Scientist: The target is the metal-binding domain of a Chloroflexota protein annotated as a mycothiol-dependent maleylpyruvate isomerase. The binder is a nanobody, numbered sequentially rather than by an antibody scheme.

Target: MLPPFCGKRLNHARPRRPDDDWCTAGVCGYWSVREIVAHLASFEYALVDALGVARGSPVGPHLADLLRDGQAYNDAQVRARLGLSPAEALAEYQAVHAQTMELAAALPASLFYNTGFLLAYGSEYDLEDFIAYTFYGHKREHAAQIMVFRDAIRR

Starting binder: QVQLVEYGGGSVQAGGYLRLSCVASGSVSSIFSMGWYRQAPGKERELVASILSSGILIYADSVKGRFTISRDNAKNTVYLQMNSLKPEDTAVYYCAATLRRRLFTNYWGQGTQVTVSS

Backbone model:
């Protein structure tokens, strides 16, 4: 049958369970921690595609979808992962993040600074700028949201 | 920050036409894309058409050949020409923009109702 979902769909009167904190809505808009982690995993796949473009590959499907419609990308990617437990979502994020770190380490340093590496994004922008804002800064914003939530539930 | 104001919604008969406009103000030099979304009752908001700062045009399959998106950079305005309208096009139409360096966040207008009667 379907894999277990977060307890968001369960009767809220039931006793609190260890994974309820990951499934509590409203950490970022309507998203729970699990959904934020799923969203961040999807951005790691887009970063894999961006690193490929810097090496001369065509724009891969995650990056293409992100550039086409970032909100639709977010929604579709989170929806595709709603069947994952919190542990599964975290494991996926960690696995694809290890992949981005390996690819980035293998990329010749000069390729981070080629302006116009992604023409649809703009001729004056390089991969370093793209990573700094679209991936690194974005990840830090969500990390801060999770930390605020964790502090609130500890009291 | 970017503010978006839509104009041009209304009611028409099936087969008719409407033209929507969306005026952007604020950090307009940072805009990566502008476009139109719609949300019908009981449905999710969906992309209708978008234009990237590079000039790339994107259309939903359901509107290709009937709708045309265009941009006037001097006025920071995006238009949606909607021809051959169908009752299925009835929705609230929202202007949306994304900024470079913040591709994961949309800025939204207030929405304008489009109603197509049989």
């Amino acid at each position: 049958m379907l894999p277990p979902f977060c307890g968001k769909r369960l009767n809220h009167a039931r006793p609190r369970r260890p994974d309820d904190d990951w499934c509590t809505a409203g950490v970022c808009g309507y998203w729970s921690v699990r959904e934020i982690v799923a969203h961040l995993a999807s951005f790691e796949y887009a970063l894999v595609d961006a690193l490929g473009v810097a090496r001369g590959s065509p724009v891969g499907p995650h990056l293409a979808d992100l550039l086409r419609d970032g909100q639709a990308y977010n929604d579709a990617q989170v929806r595709a992962r709603l069947g994952l437990s919190p542990a599964e979502a975290l494991a996926e994020y960690q696995a694809v993040h290890a992949q981005t770190m390996e690819l980035a380490a293998a990329l010749p340093a000069s390729l981070f600074y080629n302006t116009g590496f992604l023409l649809a994004y703009g001729s004056e922008y390089d991969l370093e700028d793209f990573i700094a804002y679209t991936f690194y800064g974005h990840k830090r914003e969500h990390a801060a949201q999770i930390m605020v939530f964790r502090d609130a539930i500890r009291r | 920050q970017v503010q978006l104001v839509e104009y041009g919604g209304g009611s028409v008969q099936a087969g008719g036409y409407l033209r929507l406009s969306c005026v952007a103000s604020g950090s307009v030099s940072s805009i990566f894309s502008m476009g139109w979304y719609r949300q019908a009752p009981g449905k999710e908001r969906e992309l209708v058409a978008s234009i990237l700062s590079s000039g790339i045009l994107i259309y939903a399959d359901s509107v290709k050949g009937r709708f045309t998106i265009s941009r006037d950079n001097a006025k920071n305005t995006v238009y949606l020409q909607m021809n051959s309208l169908k009752p299925e096009d009835t929705a609230v139409y929202y202007c949306a923009a994304t900024l470079r360096r913040r591709l994961f966040t949309n800025y939204w207008g207030q929405g304008t109702q489009v109603t197509v009667s049989s």

Where is the site?

Colleague: On a mostly helical surface, including the target's aromatic Phe43, Tyr121 and Phe130 and acidic Asp129 and Glu141. All structures and outcomes here are computed, not measured. Substitutions are in the binder, and the residues they contact are the target's. Each round is compared with the reference, the best design so far.

Scientist: In CDR3, Arg100 lies against Tyr121 and Tyr125 and hydrogen-bonds to the Tyr121 backbone. What does R100Y do to the interaction?

Colleague: It is predicted to loosen it. Tyrosine keeps both neighbours, but the binder's Arg101 loses its bonds to Tyr121 and Asp129. Perhaps a rigid, uncharged ring unsettles the loop.

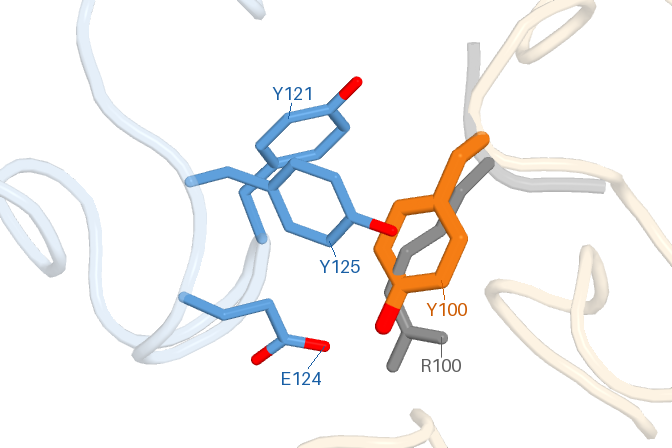
R100Y near target Tyr121, Glu124 and Tyr125, with the old side chain gray, the new orange and the target blue. The close-ups each come from a single predicted structure, whose polar contacts are dashed; the description keeps to bonds found in a majority of the models.

Scientist: Phe104 in CDR3 touches Phe43, Thr134 and His138. Following F104Y, how does binding compare?

Colleague: Predicted binding is comparable, so the reference stays. Tyrosine loses Thr134, while its backbone bonds to Asn74. The added hydroxyl apparently contributes little.

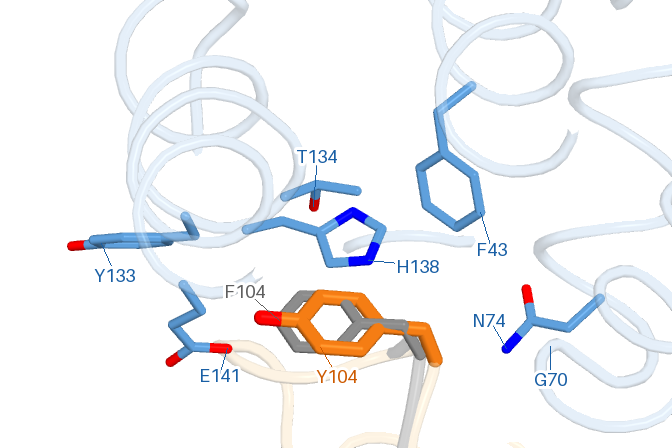
F104Y among target Phe43, Asn74, Thr134 and His138.

Scientist: Phe32 in CDR1 touches Leu67 and Tyr121, and Arg100 meets Tyr121 and Tyr125. True or false: F32Y+R100K binds about as well as the reference?

Colleague: False; it is predicted to bind better and becomes the reference. Tyr32 hydrogen-bonds to the Leu67 backbone, and Lys100 forms a salt bridge with Glu124. Either could help.

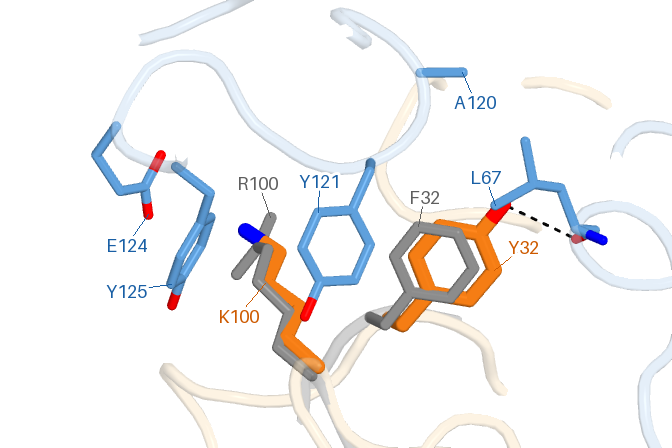
F32Y+R100K beside target Leu67, Tyr121, Glu124 and Tyr125.

Scientist: Ser50 in CDR2 grazes Arg68, and Asn106 in CDR3 now only brushes Gln71. Does S50F+N106S weaken or strengthen the grip?

Colleague: It greatly weakens the predicted grip, leaving no reliable pose. Phenylalanine may be too bulky there, but the substitutions cannot be separated.

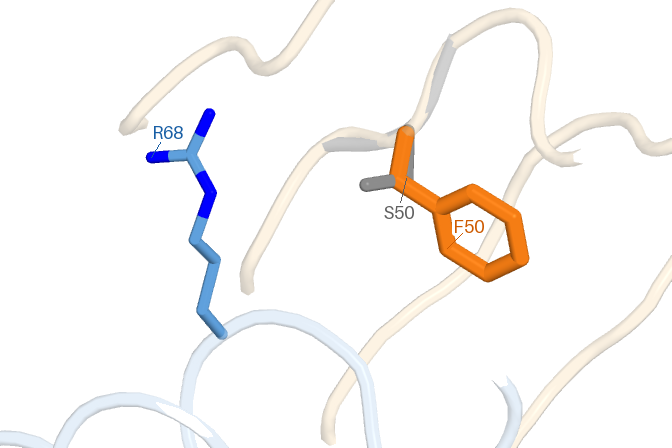
S50F near target Arg68, laid onto the earlier design's pose.

Scientist: In CDR3, Arg101 pairs with Asp129, bonds to Tyr121 and touches Tyr125 and Tyr133. Leu103 rests on Tyr121 and Phe130. What does R101Y+L103I do?

Colleague: It loosens the modelled interaction. Tyr101 keeps only Tyr133, and Ile103 trades Tyr121 for Leu66 and Thr134. Isoleucine's earlier branching may fit poorly, though either change could be responsible.

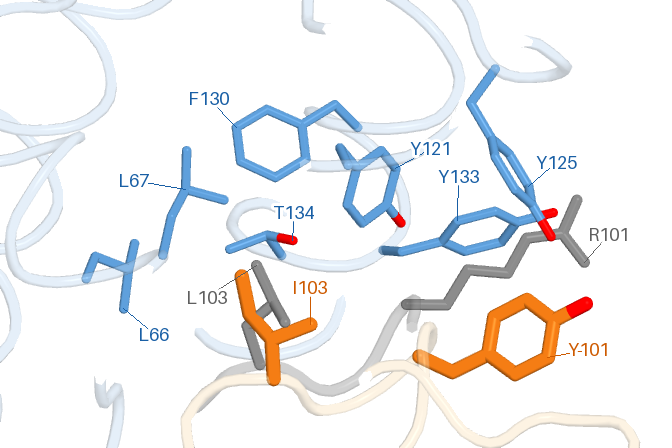
R101Y+L103I among target Leu66, Tyr121, Phe130 and Tyr133.

Scientist: Met34 in CDR1 has no steady contact. Phe104 now meets Phe43, Asn74, Thr134, His138 and Glu141. How does M34V+F104W compare?

Colleague: It is expected to bind better and becomes the reference. Trp104 keeps those contacts and adds a hydrogen bond to Glu141, which its ring NH can donate. That is the likelier explanation, although Val34, still without steady contact, could act indirectly.

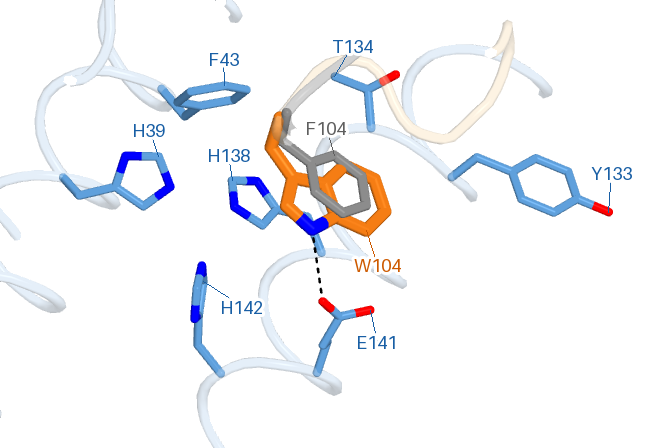
F104W among target Phe43, Thr134, His138 and Glu141.

Scientist: Tyr32 bonds to Leu67, and Lys100 pairs with Glu124. My claim is that Y32F+K100R binds about equally. True?

Colleague: True, as predicted, and the reference stays. Both bonds disappear, but Phe32 still touches Leu67 and Arg100 regains the Tyr121 backbone. The contacts don't explain why reversing an earlier gain costs so little.

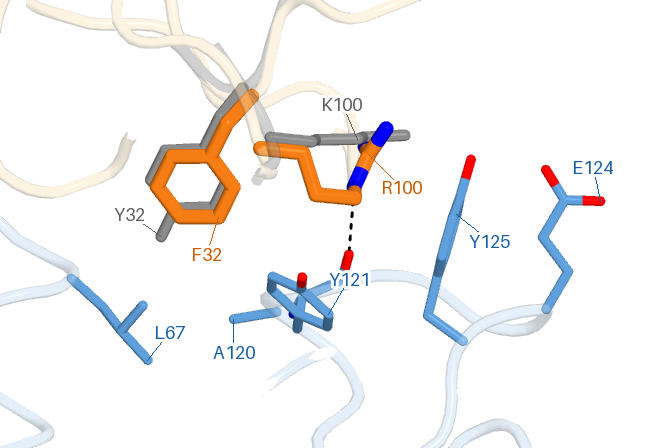
Y32F+K100R beside target Leu67, Tyr121 and Glu124.

Scientist: Tyr59 in CDR2 skims Arg68, and Leu103 sits on Tyr121 and Phe130. Does Y59F+L103N weaken or strengthen the grip?

Colleague: It sharply weakens the computed grip, with no dependable pose. I suspect the polar asparagine against those aromatic rings, though it isn't tested alone.

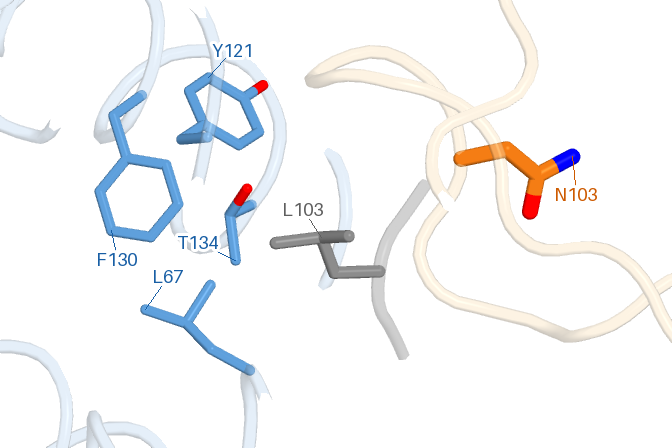
L103N near target Tyr121 and Phe130, laid onto the earlier design's pose.

Scientist: Arg101 pairs with Asp129, and Trp104 spans Phe43 to Glu141. What does R101A+W104H do?

Colleague: It greatly loosens the predicted interaction. Ala101 scarcely reaches Tyr133, and His104 loses Thr134 and Glu141. Both side chains shrink, probably covering too little surface.

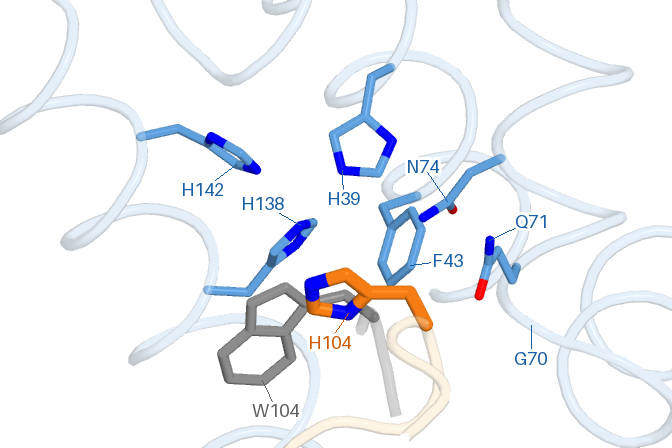
W104H near target Phe43, Asn74 and His138.

Scientist: Tyr32 holds Leu67, and Leu103 meets Tyr121 and Phe130. Following Y32A+L103F, how does binding compare?

Colleague: Predicted binding is far worse, and no convincing pose emerges. The lost ring, the added ring or both could be responsible.

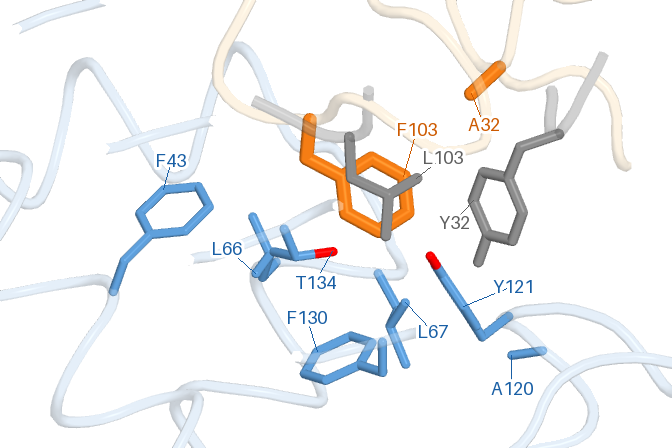
Y32A+L103F near target Leu67, Tyr121 and Phe130.

Scientist: Take Y32A alone, replacing the ring against Leu67. True or false: it matches the reference?

Colleague: False; predicted binding is far worse, again without a reliable pose. This substitution suffices for the collapse. Since phenylalanine has been tolerated, the ring probably matters more than the hydroxyl.

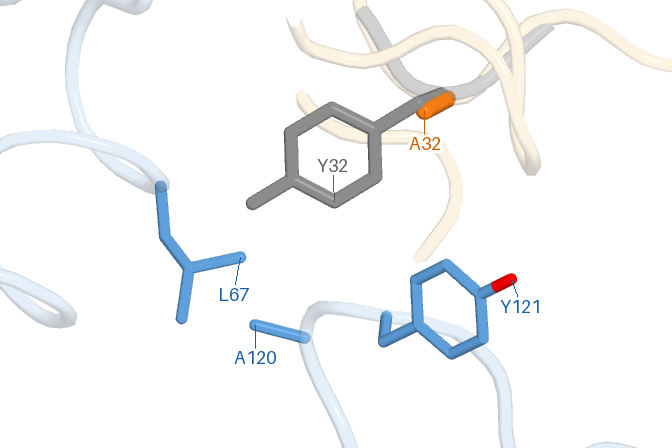
Y32A near target Leu67, Ala120 and Tyr121.

Scientist: Consider Y32F+L103F, at those same contacts with Leu67, Tyr121 and Phe130. Weaker or stronger grip?

Colleague: Weaker, in the prediction. Phe32 shifts from Leu67 to Ala120 and Tyr121, while Phe103 adds Leu66, Leu67 and Thr134. The binder's framework loses contacts with Gln71 and Arg79. The larger ring at 103 may nudge the binder aside, so touching more need not mean fitting better.

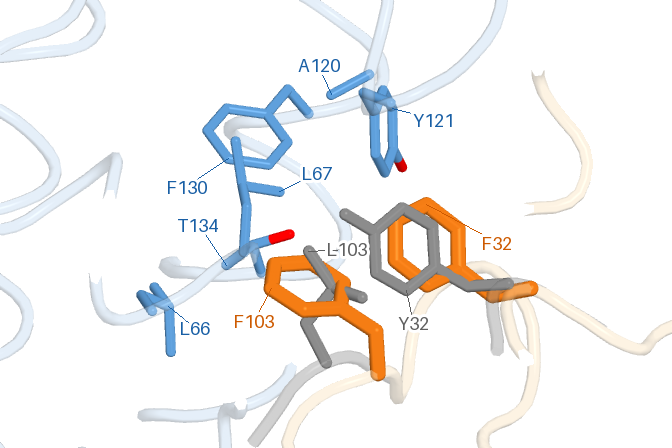
Y32F+L103F among target Leu66, Leu67, Tyr121 and Phe130.

Scientist: Trp104 covers Phe43, Thr134 and His138 and bonds to Glu141. What does W104M do?

Colleague: It loosens the modelled interaction greatly. Methionine moves toward Leu66 and Gly70, losing Thr134 and Glu141. A flexible chain seemingly cannot replace a broad ring.

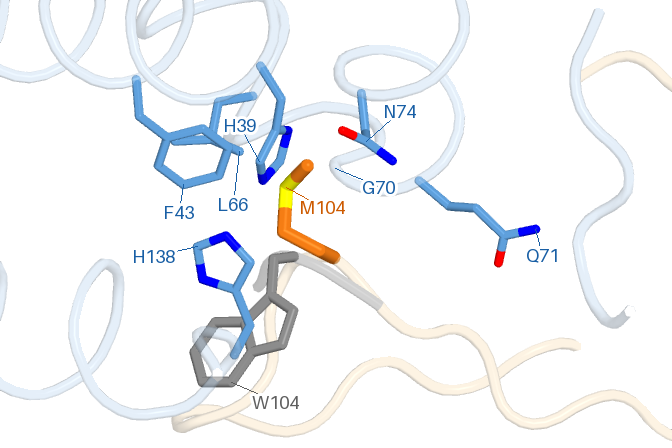
W104M among target Phe43, Leu66, Gly70 and His138.

Scientist: Leu103 nestles against Tyr121 and Phe130. How does L103A compare?

Colleague: It is predicted to bind far worse, with no trustworthy pose. A methyl group likely leaves this hydrophobic patch unfilled.

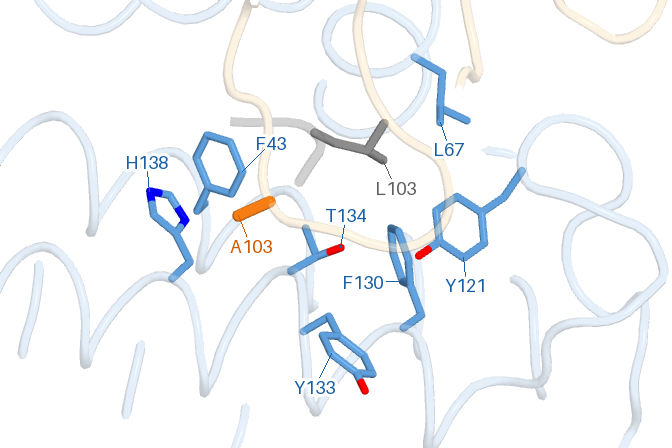
L103A near target Tyr121 and Phe130, laid onto the earlier design's pose.

Scientist: Arg101 touches Tyr125 and Tyr133 and pairs with Asp129. I claim R101H binds about equally. True or false?

Colleague: True, by prediction, so the reference stays. Histidine keeps only Tyr133, suggesting the salt bridge is dispensable and its loss doesn't by itself explain the earlier setbacks.

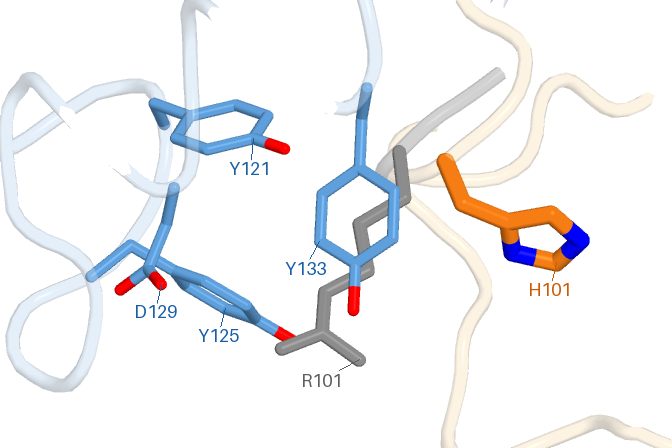
R101H near target Tyr125, Asp129 and Tyr133.

Scientist: Asn106 only brushes Gln71. Does N106T weaken or strengthen the grip?

Colleague: It strengthens the predicted grip and becomes the reference. Thr106 hydrogen-bonds to Gln71, restoring a link the starting design had. Its branched side chain may hold the hydroxyl in position.

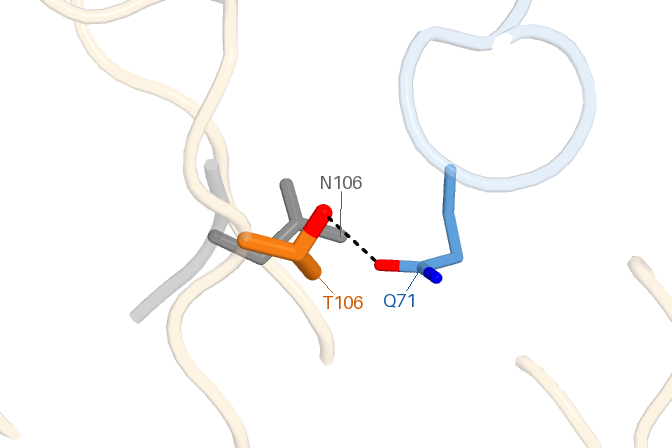
N106T beside target Gln71.

Scientist: Tyr32 touches Leu67 and Tyr121, while Arg101 meets Tyr121, Tyr125, Asp129 and Tyr133. What does Y32W+R101I do?

Colleague: It greatly loosens the computed interaction. Trp32 keeps tyrosine's contacts and adds Ala120, while Ile101 retains only Tyr133. Histidine managed with that same contact, so the contacts don't explain the drop, and neither substitution is isolated.

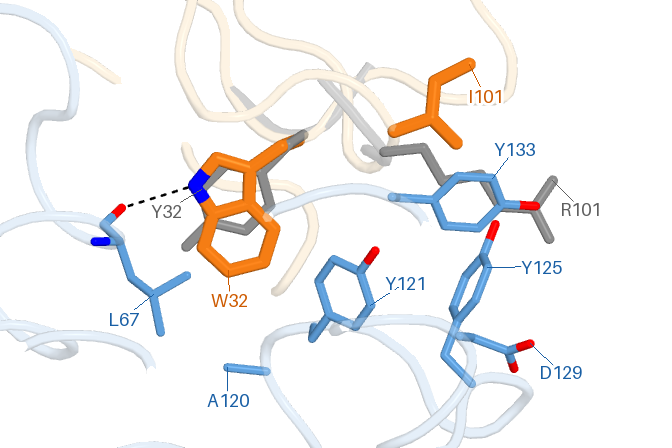
Y32W+R101I among target Leu67, Ala120, Tyr121 and Tyr133.

Scientist: Which design is best overall?

Colleague: The one carrying F32Y+M34V+R100K+F104W+N106T. It has a confidently modelled interface and is predicted to bind far better than the start.

Final binder: QVQLVEYGGGSVQAGGYLRLSCVASGSVSSIYSVGWYRQAPGKERELVASILSSGILIYADSVKGRFTISRDNAKNTVYLQMNSLKPEDTAVYYCAATLKRRLWTTYWGQGTQVTVSS

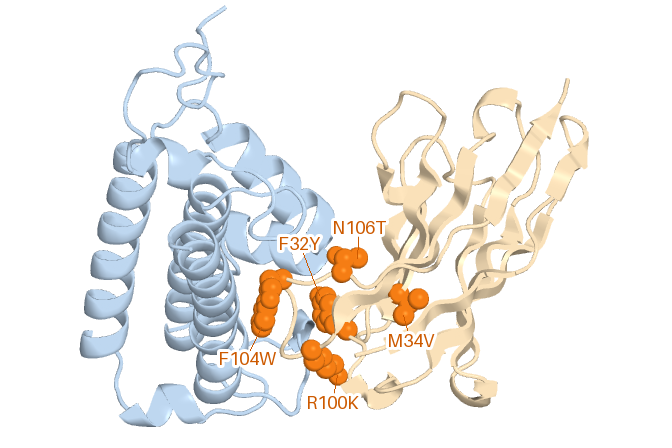
The final complex, target pale blue and binder pale orange, with side chains that differ from the start as orange spheres.

Scientist: What does this target want from a binder?

Colleague: The predictions favor a core of binder positions 32, 103 and 104. That means tyrosine or phenylalanine at 32 against the target's Leu67, leucine at 103 against Tyr121 and Phe130, and a large aromatic at 104, preferably tryptophan, reaching Phe43, His138 and Glu141.

Around that core, they favor lysine or arginine at 100, arginine or histidine at 101, and threonine at 106 facing Gln71. The binder's Arg102 and framework Glu44, both unvaried, form salt bridges with the target's Glu141 and Arg79.

They disfavor alanine at 32 or 103, methionine at 104 and tyrosine at 100. Other replacements at 103, histidine at 104 and bulk at 50 look risky, though that evidence comes only from paired substitutions.